# Mutating a nanobody against a fungal cupin domain

The starting design is a nanobody (VHH) that lays its CDR3 loop along a strand of the target, an (S)-ureidoglycine aminohydrolase cupin domain-containing protein from saccharomyceta. All structures and binding changes here are computed predictions, not measurements.

Target: MALPFKHFAKAQSDFKPPLIANENAFLGDIVSSTDTEKPITSGFYRLEKGTPLVYTYTYHETKIIVEGEFDITDETGQSVHAVAGDVFYFPKGSVITFTTKSYGLGFFTGQRKEGAA

Starting binder: QVQLVESGGGLVQAGDSLRLSCAASGRTSSTYHMGWFRQALGKEREFVAVIFSSSVNTYYTDSVKGRFTISRDNAKNTVYLQMNSLKPEDTAVYYCARSDKAGIFSPGDTSDYDYWGQGTQVTVSS

Predicted starting complex, target first:
């Protein structure tokens, strides 16, 4: 059985993630693999200036910042000012705080089912 | 099982300071966030402050920014709320709360907190 790839043209600009938390945190999945054991899900996360988004990972995730800026802090006290092009790995079990002075947009792939964020 | 006990409330005059304490008992593991809420007579419980599990990140409701400071002493399993420049509108029962929530944590949402203290009364007279 042939398996076609999927193409999401201009997704960075055209996909509008819905509000998922607080007044200012937007997250939406664009694609998920269909396997039941080790699915991956990709999507976009946008944060506007305001309430920090605090996230406890129950899965592994990578994220690239594609627009704007974030300040990203973990439980060790490590803090990074992230800009477009910066790549992060968030291990399962980590607690991450996201803030921004303006806005930030990231593309992520996490080892989770669709909608599990 | 986690138990939380607030102390340090009382009657003070406007402009005074108070420090609330929240002592936790029971074994604390891994990741959790600690918050303070307050409830004035006839009103809903409202968010005051949170200290995230990292201990370096805090967040406050606008009406207390610059006057209140939340802090944590992990050696004592105690969270504090330092309240300076108290106003009559700060009068309320103050509650300590703990969240062990995975995924998204919304600090102002009472349903995101798993454990609550009994509350301590703070009364600010004019």

Numbering runs sequentially along each chain, with no antibody scheme, and residues are the binder's unless labelled as the target's.

In CDR3, G103 and F105 form backbone-to-backbone hydrogen bonds with target T56 and V54, and I104 rests against target I20 and Y55. CDR2 meets target T51, P52, V54, E75 and T97, while CDR1 reaches target V95. Each variant is built on the best design so far, the incumbent, and compared with it.

## 1. F52L/Y59S

F52 lies against target P52 and V54, while Y59 touches target P52 and hydrogen-bonds to target T51. The pair reads as a non-event for predicted binding and is not kept. L52 contacts target V54 and E75, but S59 has no steady partner. New contacts may compensate: H33 with target V95, I104 with target L53, and an N57 hydrogen bond to the target D74 backbone.

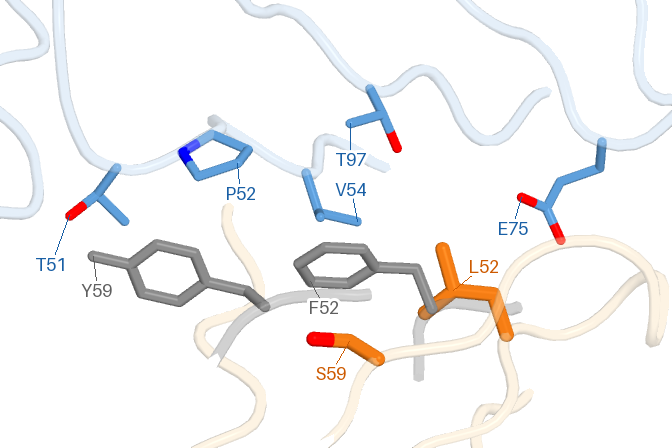
F52L/Y59S, with old side chains gray, new ones orange, and target T51, P52, V54, E75 and T97 blue. Each close-up shows one of several predicted models, with close polar atoms joined by dashes; some don't hold up in repeat predictions, and the text doesn't count them.

## 2. F105V/P107D

F105 packs against its backbone partner, target V54, and P107 touches target T51. The computed verdict is detrimental. The binder cannot be placed reliably, so its new contacts are unknown. Either the lost aromatic ring or the added charge could be responsible.

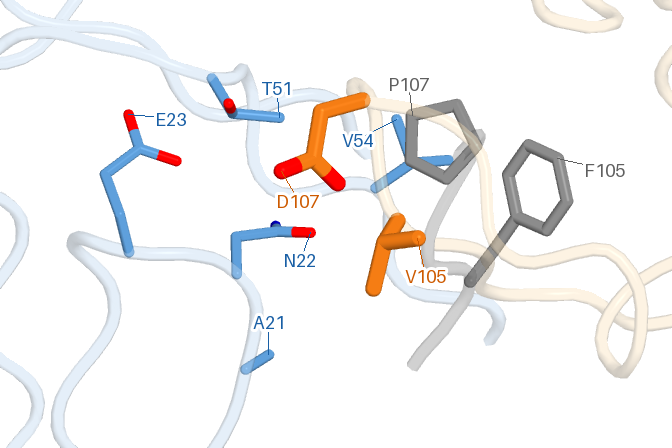
F105V/P107D overlaid on the earlier pose, beside target A21, N22, E23, T51 and V54.

## 3. F105L

Leucine replaces the ring lying on target V54, and predicted affinity falls. No dependable pose emerges. Leucine can make the same backbone hydrogen bond, which suggests that the size or flatness of phenylalanine matters too.

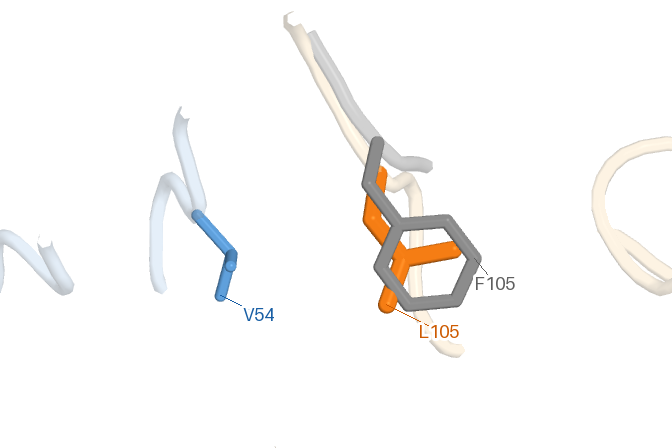
F105L beside target V54.

## 4. I104L/P107H

I104 sits against target I20 and Y55, and P107 against target T51. These mutations are expected to give a looser binder than the incumbent. The pose is uncertain, and this variant cannot separate their effects.

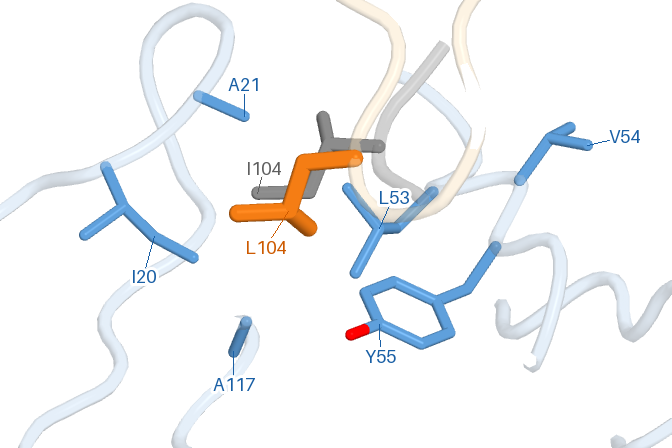
I104L among target I20, A21, L53, V54, Y55 and A117.

## 5. I104L

Here only the isoleucine facing target I20 and Y55 changes. With I104L applied, modelled binding weakens, and no clear pose remains. Leucine is equally large and similarly hydrophobic, so shape probably matters: isoleucine branches nearer the backbone, which also suits an extended strand.

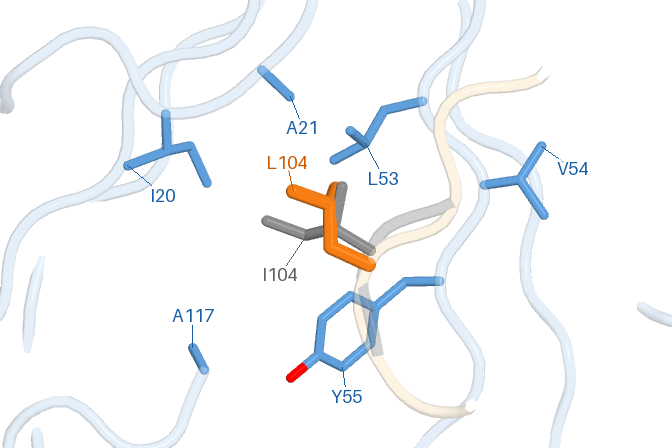
I104L near target I20, L53 and Y55.

## 6. Y59V/I104M

Y59 contacts target T51 and P52, and I104 contacts target I20 and Y55. The pair amounts to a predicted loss for binding, with no trustworthy geometry. Flexible methionine may fit less well than isoleucine, though valine also removes the tyrosine's hydrogen bond.

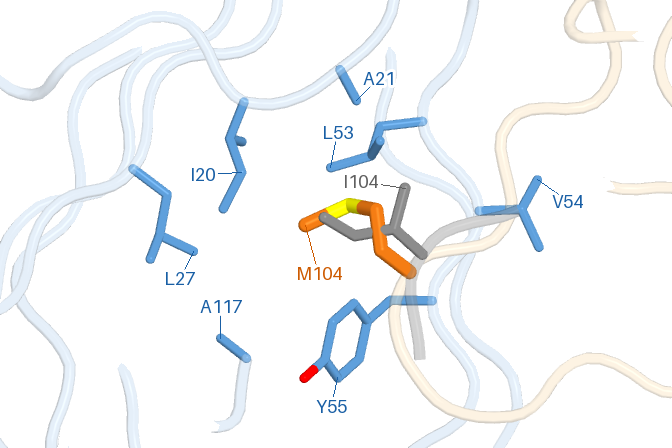
I104M near target I20, L27, L53 and Y55.

## 7. T31R/I104S

T31 in CDR1 touches target V95, while I104 covers target I20 and Y55. The prediction comes back detrimental, leaving the binder's placement unresolved. Small, polar serine plausibly leaves that hydrophobic patch uncovered, but the arginine may contribute as well.

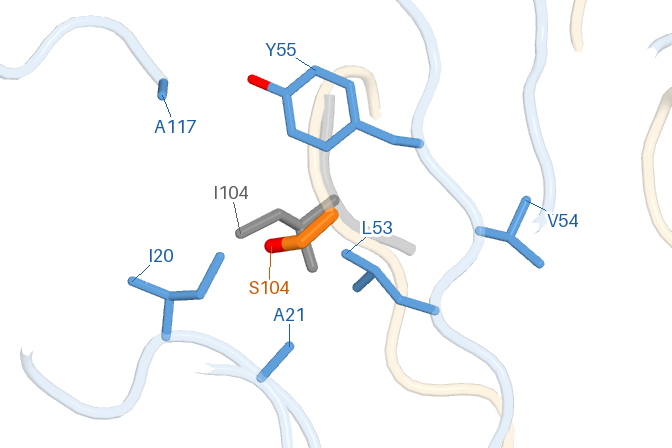
I104S near target I20, A21, L53 and Y55.

## 8. V56I/N57L

In CDR2, V56 grazes target T73 and N57 rests on target T97. Both become more hydrophobic, and computed affinity drops. There is no reliable pose to explain why, although extra hydrocarbon may be a poor match for these threonines and their polar neighbours.

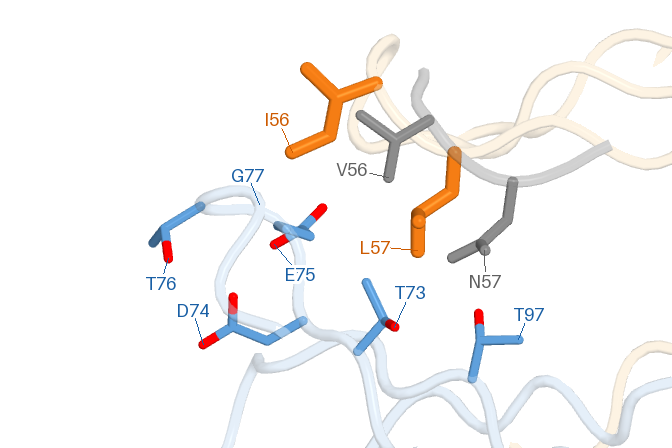
V56I/N57L beside target T73, D74, E75 and T97.

## 9. Y59N/A102T

Y59 lies on target T51 and P52, and A102 on target T56. Relative to the incumbent, Y59N/A102T is predicted to bind more loosely. Its contacts cannot be assigned. Variant 1 tolerates losing the tyrosine, so that loss alone is not a clear explanation.

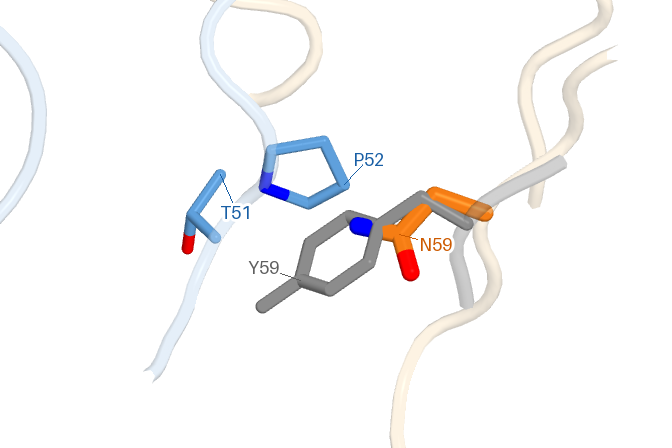
Y59N beside target T51 and P52.

## 10. S53H/G103Q

S53 hydrogen-bonds to target E75, and G103 pairs with the backbone of target T56. When both are enlarged, the hold on the target is expected to weaken. No convincing pose results. A side chain at 103 could crowd the backbone pairing, though the histidine cannot be ruled out.

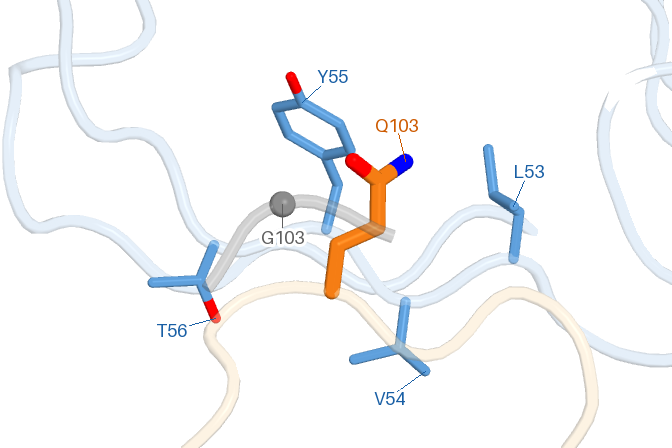
G103Q overlaid on the earlier pose, along target L53, V54, Y55 and T56.

## 11. N57R/P107F

N57 touches target T97, and P107 touches target T51. Together these mutations are a large gain for predicted binding, and the variant replaces the starting design as incumbent. R57 lies against target T73, while F107 covers target T51 and P52, and Y59 stops packing against target T51. Aromatic rings stack well on proline, and arginine has a long reach across polar surfaces, so either change could account for the gain.

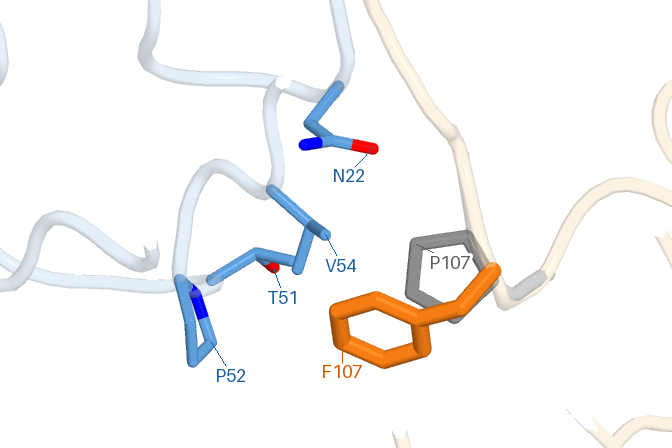
P107F beside target N22, T51, P52 and V54.

## 12. F105I

Isoleucine replaces the phenylalanine that meets target V54 through both packing and a backbone bond. The modelled verdict is strongly detrimental, and the pose becomes uncertain. As with leucine, hydrophobicity alone seems unable to stand in for the ring.

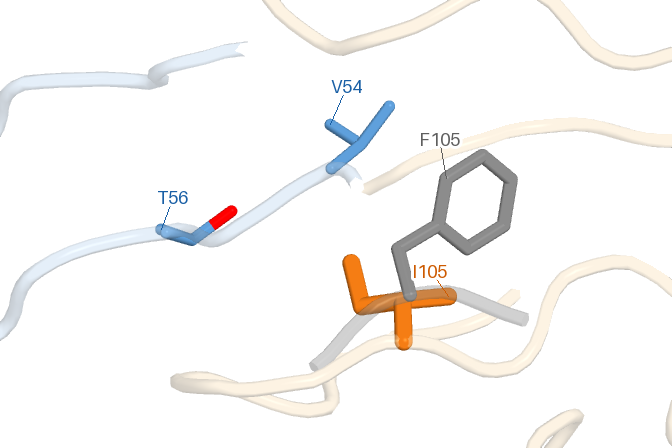
F105I beside target V54 and T56.

## 13. S54T/F105M

S54 sits against target E75, and F105 against target V54. With S54T/F105M, predicted affinity falls sharply. The new contacts are unknown. Earlier single mutations at 105 make the missing ring the likelier cause, but the threonine is not tested separately.

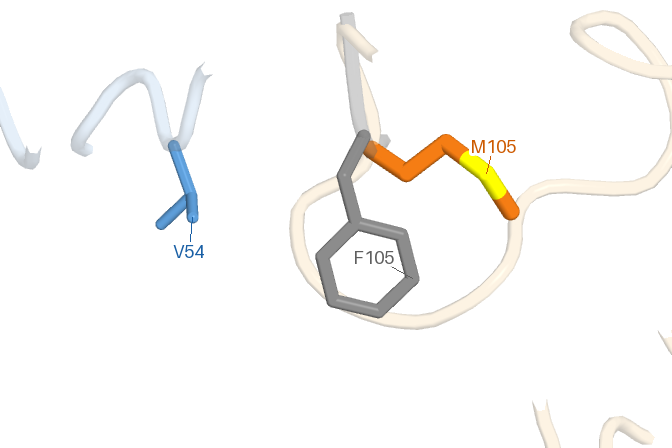
F105M beside target V54.

## 14. S54I/F105E

The serine next to target E75 turns hydrophobic, and the phenylalanine on target V54 turns acidic. The result is predicted to be a far looser binder than the incumbent, with no settled pose. Both swaps look mismatched, putting hydrocarbon beside a charge and a charge beside hydrocarbon.

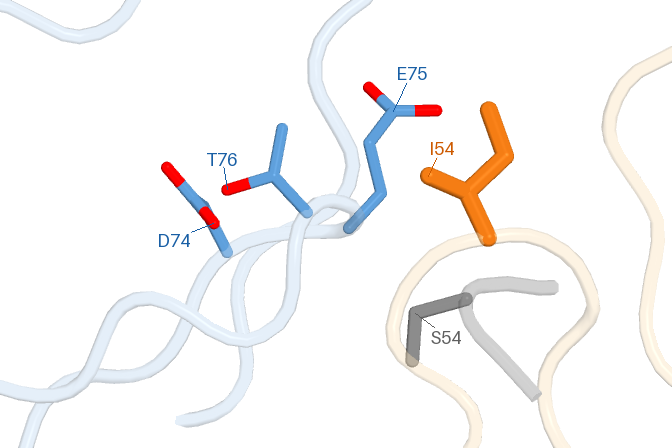
S54I overlaid on the earlier pose, near target D74, E75 and T76.

## 15. F52L/R57V

F52 contacts target V54, and R57 contacts target T73. When both are replaced, modelled binding persists about unchanged, so the incumbent stays. L52 still meets target V54, while V57 only brushes target D74 and T97. Y59 gains packing against target T97, S106 hydrogen-bonds to target N22, and F107 trades target T51 for target V54. Gains and losses may cancel.

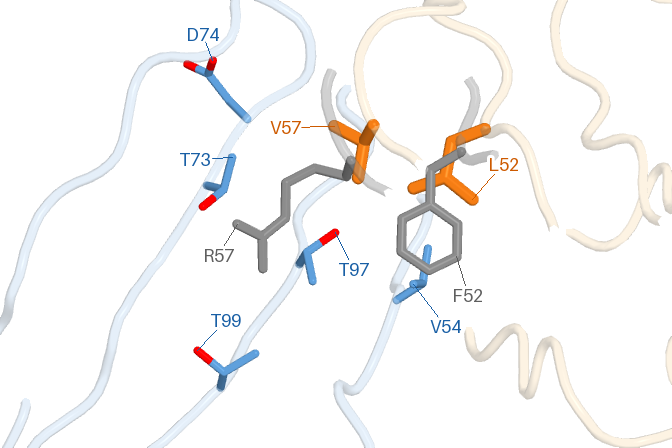
F52L/R57V near target V54, T73, D74, T97 and T99.

## 16. S54D/S106Q

S54 rests against target E75, and S106 hardly reaches target A21 and N22. The pair counts as a gain for predicted binding, and both mutations carry forward. The longer Q106 packs against target A21 and hydrogen-bonds to the target N22 backbone. D54 stays against target E75 despite their like charges. R57 also gains hydrogen bonds to target T97 and to the backbone of target T73 and V95. These added bonds plausibly explain the improvement, though neither mutation is isolated.

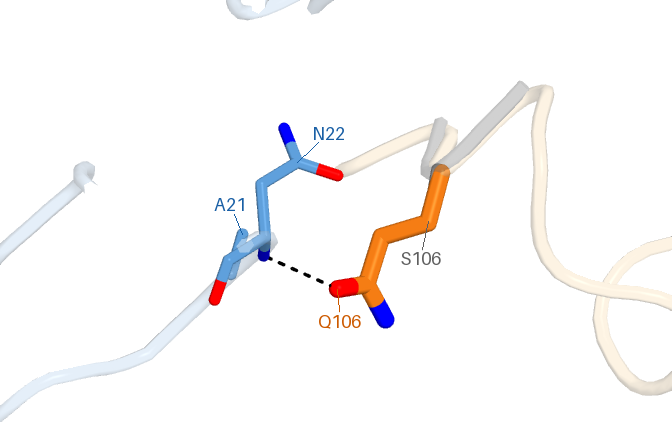
S106Q beside target A21 and N22.

## 17. F52L

The phenylalanine at 52, which touches target V54, becomes leucine with no accompanying change. The computed verdict is strongly beneficial, making this the new incumbent. L52 keeps the contact with target V54, and Y59 gains a hydrogen bond to target T97. A smaller side chain may let CDR2 seat more comfortably. In variants 1 and 15, losing Y59 or R57 may mask this benefit, or the benefit may depend on the mutations adopted since.

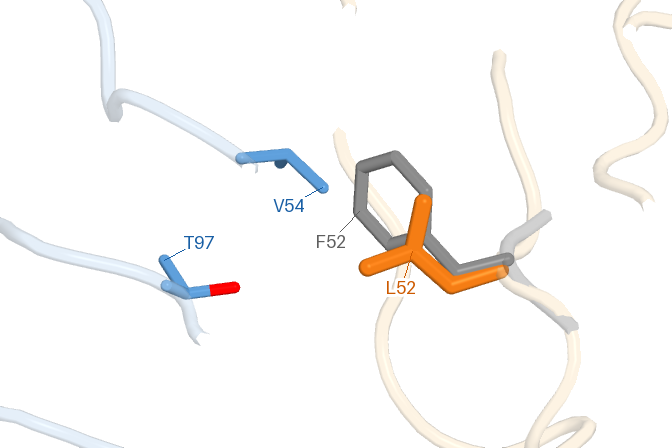
F52L beside target V54 and T97.

## 18. S53T/A102E

S53 skims target V95, and A102 lightly touches target T56 and T58. With S53T/A102E, predicted affinity holds steady, and the pair is not adopted. T53 remains at the fringe of target V95. E102 packs more fully against both target threonines, but the added contact brings no evident net benefit.

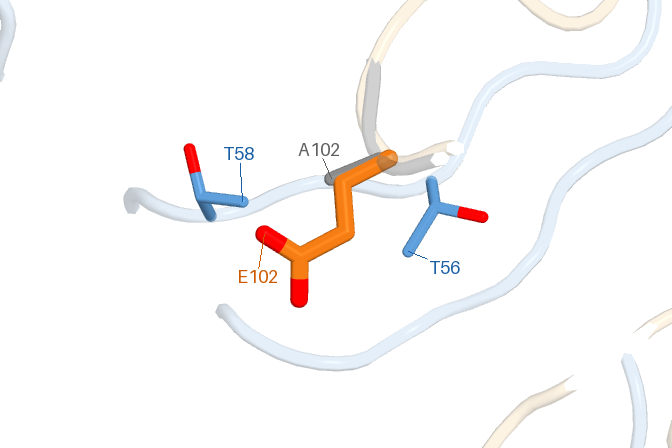
A102E beside target T56 and T58.

## The final design

The best design overall is variant 17, which carries F52L/S54D/N57R/S106Q/P107F. It is predicted to bind far better than the starting design, and its interface is modelled with confidence.

Final binder: QVQLVESGGGLVQAGDSLRLSCAASGRTSSTYHMGWFRQALGKEREFVAVILSDSVRTYYTDSVKGRFTISRDNAKNTVYLQMNSLKPEDTAVYYCARSDKAGIFQFGDTSDYDYWGQGTQVTVSS

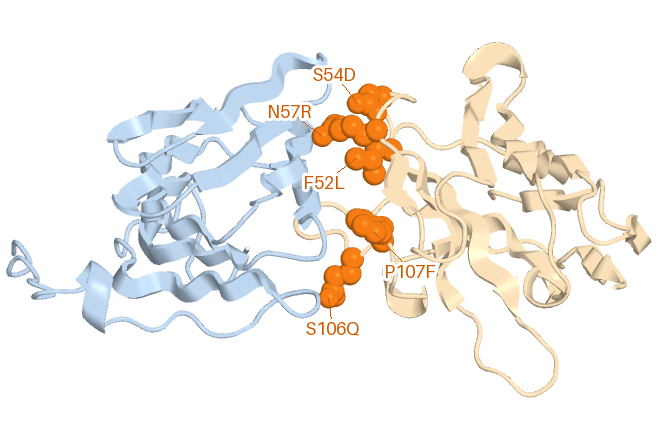
The whole final complex, with the target pale blue, the binder pale orange, and side chains that differ from the start as orange spheres.

## What this target wants from a binder

The predictions favor a CDR3 that pairs its backbone with target V54 and T56 and keeps G103, I104 and F105. Position 104 prefers isoleucine against target I20 and Y55, and position 105 prefers phenylalanine against target V54. The case for glycine at 103 is thinner, resting on one double mutation.

Around that core, they favor leucine over phenylalanine at 52, at least with R57 and Y59 present to hydrogen-bond to target T97 and, through R57, the nearby target backbone. The best model also has a long polar side chain at 106 reaching target A21 and N22, an aromatic ring at 107 over target T51, P52 and V54, and aspartate at 54. The residues at 54, 57, 106 and 107 arrive in pairs, so their individual worth is uncertain.

Above all, the predictions argue against replacing I104 or F105. Every variant that changes either fares worse, even when the substitute is as similar as leucine.